Fitting a nanobody to an arginine-rich helical surface

What must a binder offer a surface that is charged, polar and greasy all at once? The target here is a carboxymuconolactone decarboxylase-like domain-containing protein from Actinomycetes, and the binder is a nanobody (VHH). The site is mostly helical, with several arginines, a few aspartates, some side-chain amides and a small patch of leucine and methionine. Each of these groups needs a suitable partner, and they lie close together. The structures and the binding effects below are all computed, not measured, and could be wrong.

Target sequence: MTGTPPLAQQLTPARLDRDDGYRMLNLLQDNATQQATLPGLETIAPGFADWVVTALFGGTYQRPGLSLRDRQVANLAALTALGGVDPQLTGHVRTSLRAGLSREEIIEVFVHLAPYIGVPKALAGLRVAAAALAEAERP

Starting nanobody sequence: QVQLQESGGGLVQAGGSLRLSCVASGRISDDTNMVWFRQAPGKERKFVAAILNKSTYYAESVKGRFTISRDNAKNTVHLQMNSLKPEDTAVYYCHSSYPRSPKEYWGKGTQVTVSS

Predicted complex (target, then binder):
Amino acid sequence: MTGTPPLAQQLTPARLDRDDGYRMLNLLQDNATQQATLPGLETIAPGFADWVVTALFGGTYQRPGLSLRDRQVANLAALTALGGVDPQLTGHVRTSLRAGLSREEIIEVFVHLAPYIGVPKALAGLRVAAAALAEAERP
Amino acid sequence: QVQLQESGGGLVQAGGSLRLSCVASGRISDDTNMVWFRQAPGKERKFVAAILNKSTYYAESVKGRFTISRDNAKNTVHLQMNSLKPEDTAVYYCHSSYPRSPKEYWGKGTQVTVSS
């Protein structure tokens, strides 16, 4: 008899919860990052910010199987590969600092992506990251 | 206005333990995010541990060694730090926030020094 349970039993689904979403958002994003994205969205698309916060921060982030740090590495990679989402990439660079990645580790993510997503996209991501890190360094 | 006061810091040898406490001036509940950050000299402030509602989160560098807990009746959050290493040396800050508000509350910090 093996001691390893089936994979599905080792995974914990998340309950989608709006307040858990905002608790997670407040852990991961400081006031400045939130002000850069959330207020404008409610004016344009009422209720959509709540849906995004609930599905993302109250949903996938609530699953225990991947650390907050590793989720940020995945986010940086996905947003860089997607392209055209510099505001979100900027916000997630700041979130990555908050989740415990060092400035050096954040840069290494983009460097590592170059053979996988191409040098031009990796360079575009590095430019966004450098700007975000420089802004976070200011007092 | 919430005020946070940390205590329990000090000097300890590598392998030792410390228990940090953070007392809030206002009532805390499961809705209150309670977070520990730390800042080593010349370094940026970094996440250590959080308790959000009933869920706990840890930085990878402290997972398995540190335990966050809260006592809502005493308006207190704790950080039990075991198997301490010199790289744990930092000022430890208590942080609090509430849902639907971006406002953040910070304590003044308590020094932890781990000697080899």
């Amino acid at each position: 008899m093996t001691g390893t349970p089936p994979l599905a039993q080792q995974l914990t689904p998340a309950r989608l919860d709006r307040d858990d979403g905002y608790r997670m958002l407040n852990l991961l994003q400081d006031n400045a990052t939130q002000q850069a994205t959330l207020p404008g969205l409610e004016t344009i698309a009422p209720g959509f910010a709540d849906w995004v916060v609930t599905a993302l921060f109250g949903g996938t982030y609530q699953r225990p199987g991947l650390s907050l740090r590793d989720r940020q590495v995945a986010n940086l990679a996905a947003l860089t590969a997607l392209g055209g989402v510099d505001p979100q990439l900027t916000g997630h660079v700041r979130t990555s600092l908050r989740a415990g990645l060092s400035r050096e580790e954040i840069i290494e993510v983009f460097v590592h992506l170059a053979p996988y997503i191409g040098v031009p996209k990796a360079l575009a991501g590095l430019r966004v990251a450098a700007a975000a890190l420089a802004e976070a360094e200011r007092p | 206005q919430v005020q946070l006061q940390e205590s329990g810091g000090g000097l300890v040898q590598a392998g030792g333990s410390l228990r940090l406490s953070c007392v809030a001036s206002g009532r805390i509940s499961d809705d209150t995010n309670m977070v520990w950050f730390r800042q080593a000299p010349g370094k940026e402030r970094k996440f250590v541990a959080a308790i959000l509602n009933k869920s706990t989160y840890y930085a990878e560098s402290v997972k398995g060694r540190f335990t966050i807990s809260r006592d809502n009746a005493k308006n207190t959050v704790h950080l039990q730090m075991n198997s301490l290493k010199p790289e744990d040396t930092a000022v430890y800050y208590c942080h609090s926030s509430y849902p639907r508000s971006p406002k953040e509350y910070w304590g003044k910090g308590t020094q932890v020094t781990v000697s080899s």

Residues are numbered sequentially along each chain. In the starting model, the nanobody's V35, F47, A50 and L52 pack on target L27, while D31 forms a salt bridge with target R23 and E104 forms one with target R98. The nanobody's R100 sits near target R18, which carries the same charge. Each design below changes the parent sequence, meaning the best design so far.

Problem: S55 lies in CDR2 and has no steady contact with the target. The mutation is S55K. Is the S55K variant worse at binding the target than the parent sequence?

Solution: No, it is predicted to be better, and S55K joins the parent sequence. K55 now hydrogen-bonds to target Q62. A likely reason is that the longer, polar lysine reaches an amide that serine could not.

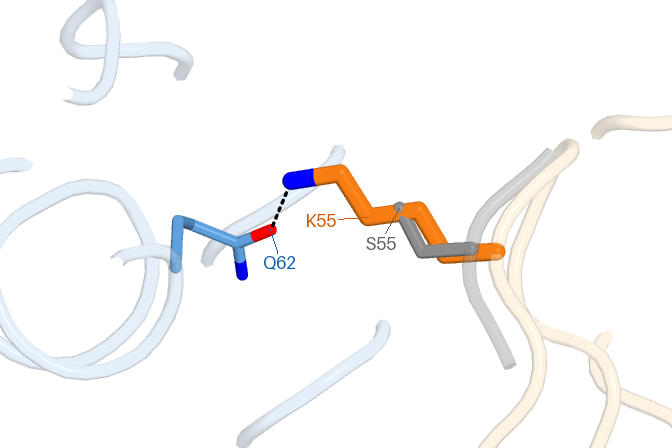
Close-up of S55K, with the old side chain in gray, the new one in orange and target residue Q62 in blue. These views use one predicted model apiece and draw its polar contacts as dashes; the text follows the consensus of the predictions, so the two can differ.

Problem: A50 and L52 are CDR2 residues. A50 packs on target L27, and L52 packs on target R23, M24 and L27. The mutations are A50S and L52F. Tell me what A50S plus L52F does to affinity for the target.

Solution: It is predicted to lower it by a large margin, so the parent sequence stands. The model finds no reliable placement for this variant, so there are no new contacts to read. Serine is more polar than alanine and phenylalanine is bulkier than leucine; either could disturb a snug, greasy contact, but the pair does not show which matters.

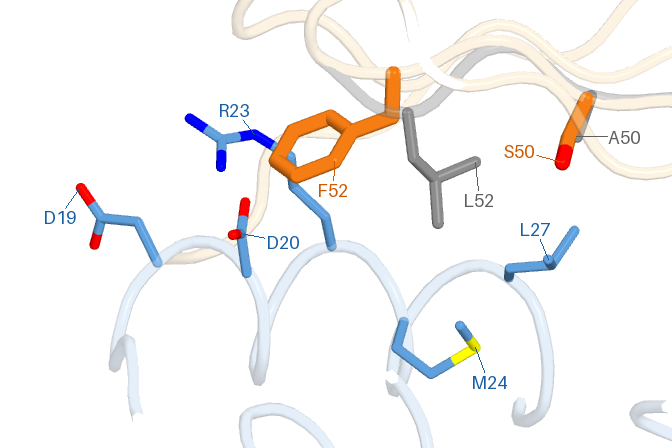
Close-up of A50S and L52F, laid onto the earlier design's pose, with target residues D19, D20, R23, M24 and L27.

Problem: N33 in CDR1 packs on target R23 and hydrogen-bonds to its backbone. S97 in CDR3 makes only slight contact with target N26. The mutations are N33D and S97R. Should I prioritize N33D plus S97R when choosing which binders to make?

Solution: Yes, prioritize it; binding is predicted to rise, and both mutations are carried forward. D33 forms a salt bridge with target R23, while D31 loses its own. R97 hydrogen-bonds to target N26, N31 and Q34. Opposite charge at R23 and new polar contacts in CDR3 plausibly both help, though the two were not tested apart. N53 also gains a hydrogen bond to target D20.

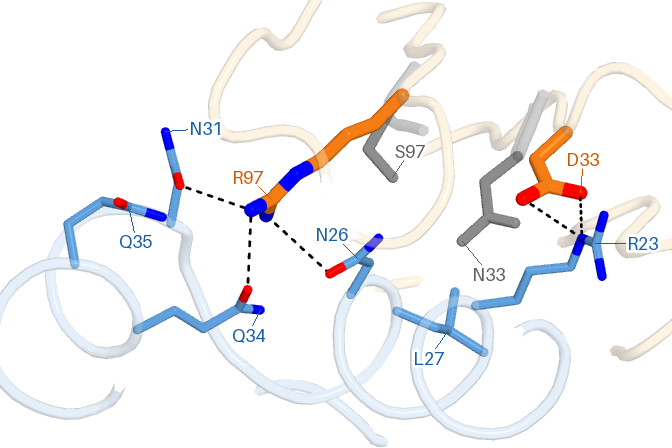
Close-up of N33D and S97R, with target residues R23, N26, L27, N31, Q34 and Q35.

Problem: Three neighbors in CDR3 change together: R97Y, Y98R and R100F. R97 hydrogen-bonds to target N26, N31 and Q34, Y98 only grazes N26, and R100 packs on target R18 and Y22. Is this variant worse at binding the target than the parent sequence?

Solution: Yes, it is predicted to be much worse, and the parent sequence is kept. Y97 hydrogen-bonds to the backbone of target R23 and still packs on N26, R98 has no steady contact, and F100 packs on R18 and D19. Swapping two charged side chains for aromatic ones may suit this polar region poorly, but the design cannot say which change costs most.

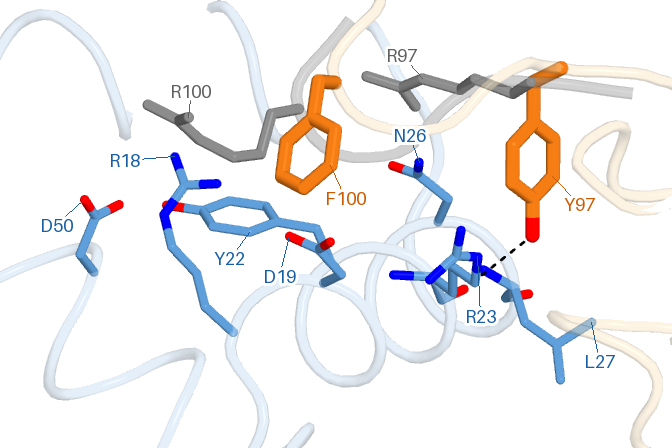
Close-up of R97Y and R100F, with target residues R18, D19, Y22, R23, N26, L27 and D50.

Problem: S29 sits in CDR1 and has no steady contact with the target. The mutation is S29T. Tell me what S29T does to affinity for the target.

Solution: It is predicted to leave it about unchanged, so the parent sequence stays as it was. T29 does not touch the target steadily either. A small, similar side chain away from the interface probably has little to alter.

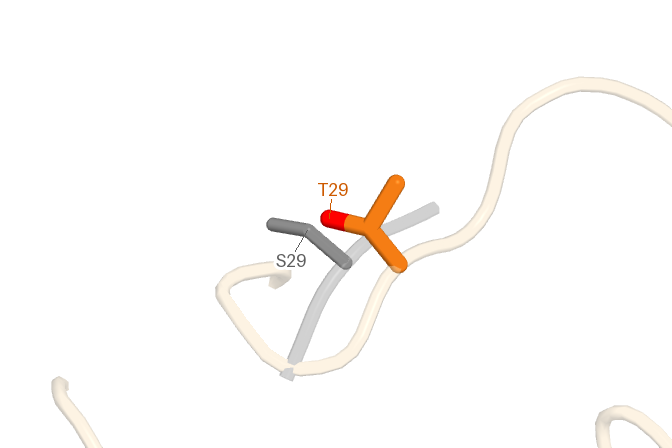
Close-up of S29T, where no target residue is close enough to be drawn.

Problem: R97 in CDR3 hydrogen-bonds to target N26, N31 and Q34, and E104, also in CDR3, packs on N31. The mutations are R97G and E104D. Should I prioritize R97G plus E104D when choosing which binders to make?

Solution: No, deprioritize it; binding is predicted to fall sharply, and neither mutation is kept. G97 has no steady contact, and D104 now makes only slight contact with N31. Both new side chains are smaller, which fits the lost contact, but their shares in the fall cannot be separated.

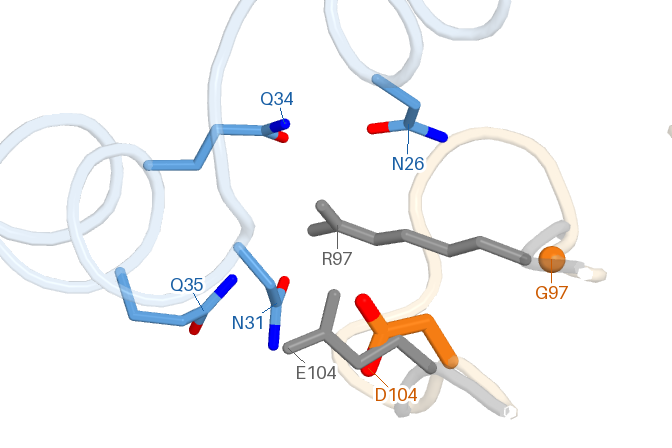
Close-up of R97G and E104D, with target residues N26, N31, Q34 and Q35.

Problem: L52 and N53 are in CDR2, R100 in CDR3. L52 packs on target R23 and L27, N53 packs on R23 and hydrogen-bonds to D20, and R100 packs on R18 and Y22. The mutations are L52K, N53L and R100K. Is this variant worse at binding the target than the parent sequence?

Solution: Yes, it is predicted to be far worse, and the parent sequence is retained. No dependable placement emerges, so the new contacts are unknown. One plausible problem is L52K, which puts a positive charge where leucine had met R23 and L27, but the three mutations are not separated.

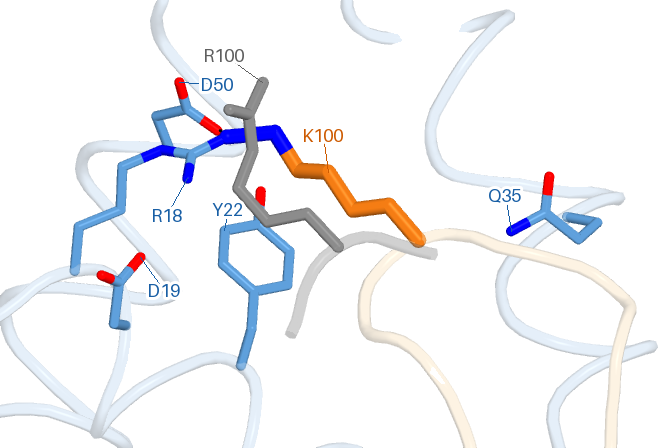
Close-up of R100K, with target residues R18, D19, Y22, Q35 and D50.

Problem: D31 in CDR1 makes slight contact with target R23. In CDR2, L52 packs on R23 and L27, while N53 packs on R23 and hydrogen-bonds to D20. The mutations are D31W, L52F and N53Q. Tell me what this trio does to affinity for the target.

Solution: It is predicted to lower it, so none of the three is adopted. W31 has no steady contact, F52 packs on the same two residues as leucine did, and Q53 keeps R23 but loses the hydrogen bond to D20. K55 also loses its hydrogen bond to Q62. Fewer polar contacts may explain the fall, without singling out one mutation.

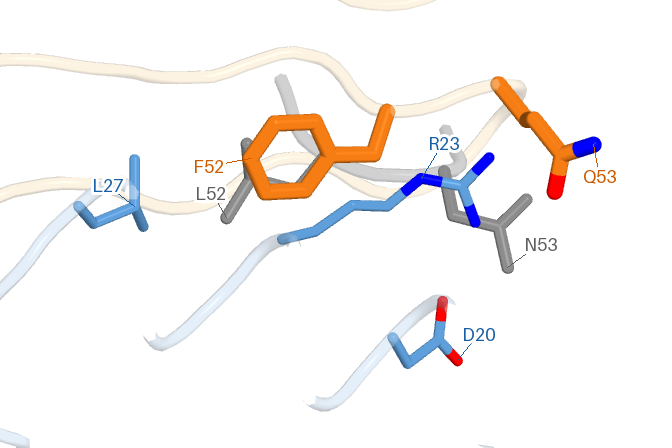
Close-up of L52F and N53Q, with target residues D20, R23 and L27.

Problem: V35 in CDR1 packs on target L27, and N53 in CDR2 packs on R23 and hydrogen-bonds to D20. The mutations are V35T and N53D. Should I prioritize V35T plus N53D when choosing which binders to make?

Solution: No, deprioritize it; binding is predicted to fall, and the parent sequence remains. T35 hardly meets L27, and D53 sits near D20 with the same negative charge. Repulsion there and a more polar side chain beside leucine are both reasonable suspects.

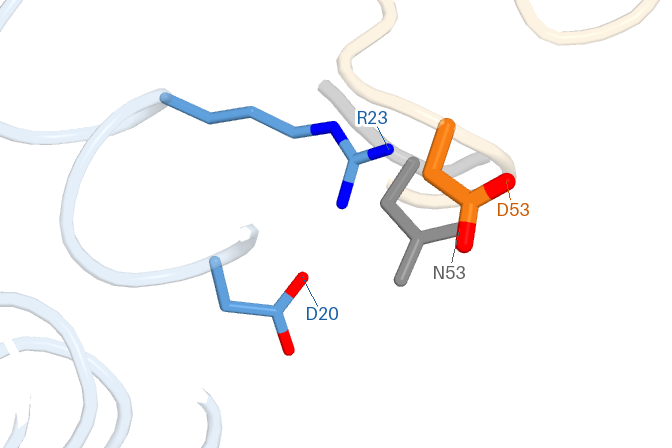
Close-up of N53D, with target residues D20 and R23.

Problem: R100 in CDR3 packs on target R18 and Y22, although R18 shares its positive charge. The single mutation is R100E, which reverses that charge. Is the R100E variant worse at binding the target than the parent sequence?

Solution: Yes, it is predicted to be far worse, and R100 stays. E100 does form a salt bridge with R18 and still packs on Y22, but it also comes near D19, another negative charge, and P99 loses its packing on D19. Repulsion from D19 may contribute, yet the contacts do not fully explain so large a drop.

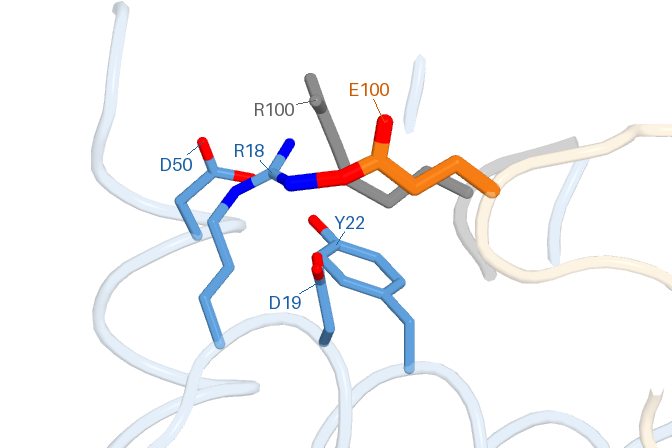
Close-up of R100E, with target residues R18, D19, Y22 and D50.

Problem: R100E returns, now with Y57S in CDR2. Y57 packs on target M24 and hydrogen-bonds to Q62, while R100 packs on R18 and Y22. Tell me what Y57S plus R100E does to affinity for the target.

Solution: It is predicted to lower it greatly, and the parent sequence is unchanged. The nanobody settles in a different pose, with S57 packing on R23 and E100 on R69. Since R100E alone was also predicted to be far worse, the share owed to Y57S is unknown.

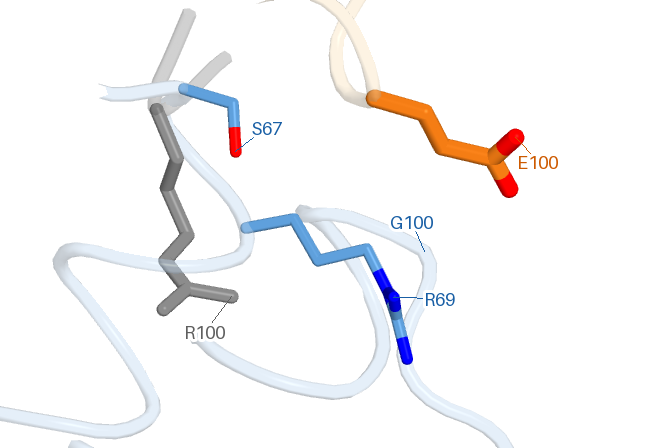
Close-up of R100E, with the old binder laid onto the new pose and target residues S67, R69 and G100.

Problem: Two CDR3 arginines are cut back in R97S plus R100G. R97 hydrogen-bonds to target N26, N31 and Q34, and R100 packs on R18 and Y22. Should I prioritize this pair when choosing which binders to make?

Solution: No, deprioritize it; binding is predicted to fall steeply, and both arginines remain. S97 only brushes N26, and G100 has no steady contact. Glycine has no side chain to replace what R100 offered, a likely part of the loss, though R97S changes at the same time.

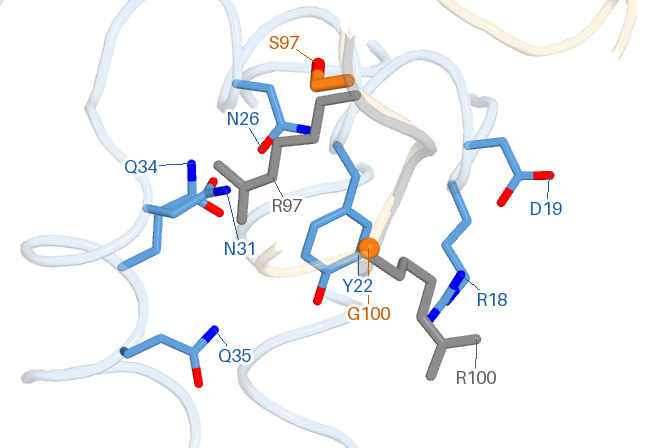
Close-up of R97S and R100G, with target residues R18, D19, Y22, N26, N31, Q34 and Q35.

Problem: D31 in CDR1 touches target R23 slightly. In CDR3, R97 hydrogen-bonds to N26, N31 and Q34, and E104 packs on N31. The mutations are D31N, R97L and E104D. Is this variant worse at binding the target than the parent sequence?

Solution: Yes, it is predicted to be much worse, and the parent sequence holds. N31 of the nanobody touches R23 as slightly as before, L97 packs on N26 without hydrogen bonds, and D104 makes only light contact with target D30 and N31. Leucine cannot hydrogen-bond through its side chain, which may matter among these amides, but no mutation is isolated.

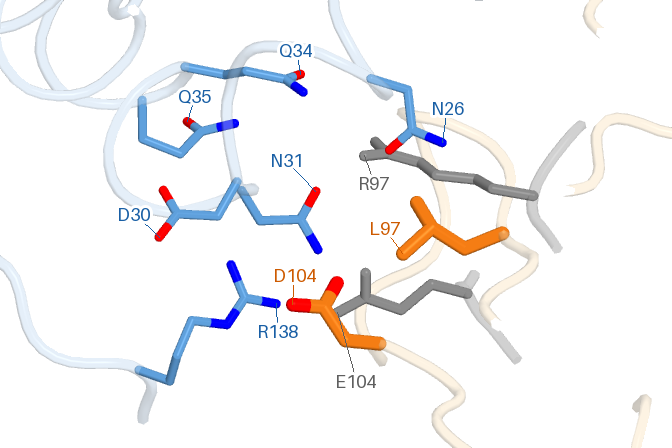
Close-up of R97L and E104D, with target residues N26, D30, N31, Q34, Q35 and R138.

Problem: K55 in CDR2 hydrogen-bonds to target Q62. In CDR3, R97 does so with N26, N31 and Q34, and P99 packs on D19 and R23. The mutations are K55M, R97F and P99V. Tell me what they do to affinity for the target.

Solution: They are predicted to lower it by a large margin, so all three are dropped. M55 has no steady contact, F97 only packs on N26, and V99 packs on the same residues as proline did. Nonpolar side chains replacing two hydrogen-bonding ones is a plausible cause, shared between K55M and R97F in an unknown ratio.

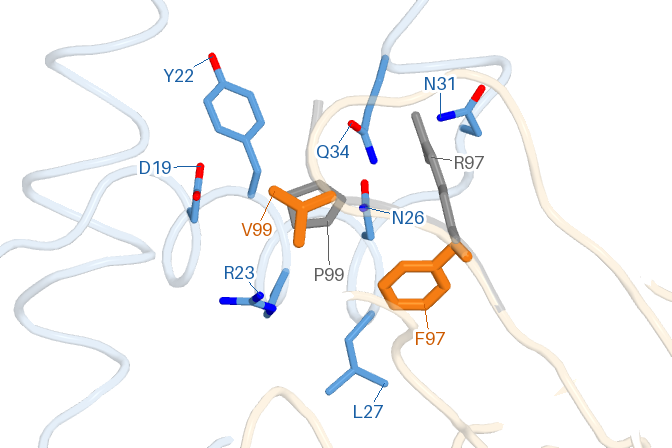
Close-up of R97F and P99V, with target residues D19, Y22, R23, N26, L27, N31 and Q34.

Problem: Three CDR3 positions change at once: H95F, R97S and Y98H. H95 has no steady target contact, R97 hydrogen-bonds to target N26, N31 and Q34, and Y98 barely reaches N26. Should I prioritize this variant when choosing which binders to make?

Solution: Yes, prioritize it; binding is predicted to rise, and all three mutations enter the parent sequence. Position 97 is thus serine again, as at the start. S97 packs on N26, the backbone of H98 hydrogen-bonds to N26, and F95 lightly touches N26 and R98. Elsewhere, D31 regains its salt bridge with R23, and L52 packs on M24 again. These gains may outweigh the lost arginine contacts, but the credit cannot be divided.

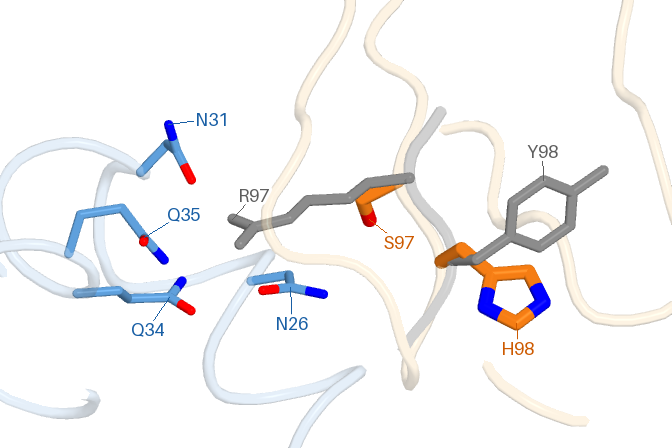
Close-up of R97S and Y98H, with target residues N26, N31, Q34 and Q35.

Problem: D31 in CDR1 forms a salt bridge with target R23, Y57 in CDR2 packs on M24 and L68, and E104 in CDR3 packs on N31 and hydrogen-bonds to its backbone. The mutations are D31S, Y57S and E104F. Is this variant worse at binding the target than the parent sequence?

Solution: Yes, it is predicted to be far worse, and the parent sequence stays. S31 only skims R23, S57 has no steady contact, and F104 packs on N26, D30 and N31. L52 also loses its packing on M24 and L27. Losing a charge pair and an aromatic contact together is a likely cause, with the shares unresolved.

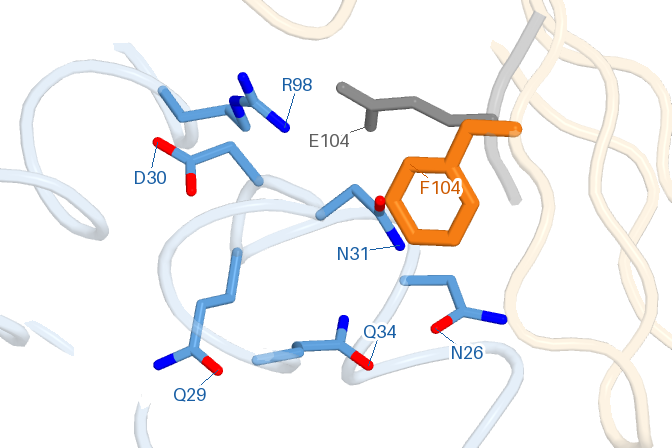
Close-up of E104F, with target residues N26, Q29, D30, N31, Q34 and R98.

The best design overall is therefore the parent sequence after H95F, R97S and Y98H. It differs from the start by N33D, S55K, H95F and Y98H, and is predicted to bind far better than the start.

Final nanobody sequence: QVQLQESGGGLVQAGGSLRLSCVASGRISDDTDMVWFRQAPGKERKFVAAILNKKTYYAESVKGRFTISRDNAKNTVHLQMNSLKPEDTAVYYCFSSHPRSPKEYWGKGTQVTVSS

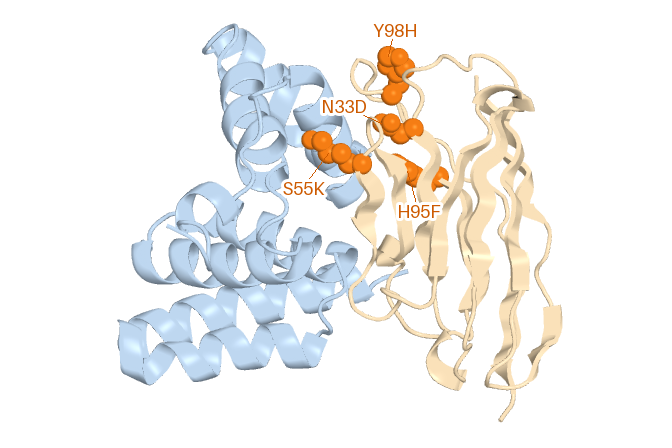
The whole final complex, with the target in pale blue, the binder in pale orange, and the side chains that differ from the start as orange spheres.

What does this target want from a binder? The predictions favor negative charge in CDR1 facing target R23: in the final model, D31 and D33 both form salt bridges with it. They favor nonpolar side chains around target L27, supplied by V35, F37, F47 and L52. Every variant that altered L52 was predicted to be worse, whether the replacement was phenylalanine or lysine, though always alongside other mutations.

Beside this greasy patch, polar reach pays. K55 meets Q62, and its gain was seen in isolation. N53 hydrogen-bonds to D20; leucine, glutamine and aspartate there all came in weaker combinations. Y57 packs on M24 and L68, and both variants with serine in its place were predicted to fall.

In CDR3, the clearest advice is to keep R100, which forms a salt bridge with D19 in the final model. Every replacement tried came with a large predicted loss, and R100E did so alone. E104 is also best left in place, though its changes were never tested singly. Position 97 is more forgiving than its hydrogen bonds suggest: arginine appeared in one improved design and serine in a later one, so its neighbors seem to matter. The things to avoid are an acid at position 100, an acid at position 53 near D20, and the loss of the charged or nonpolar contacts that already fit.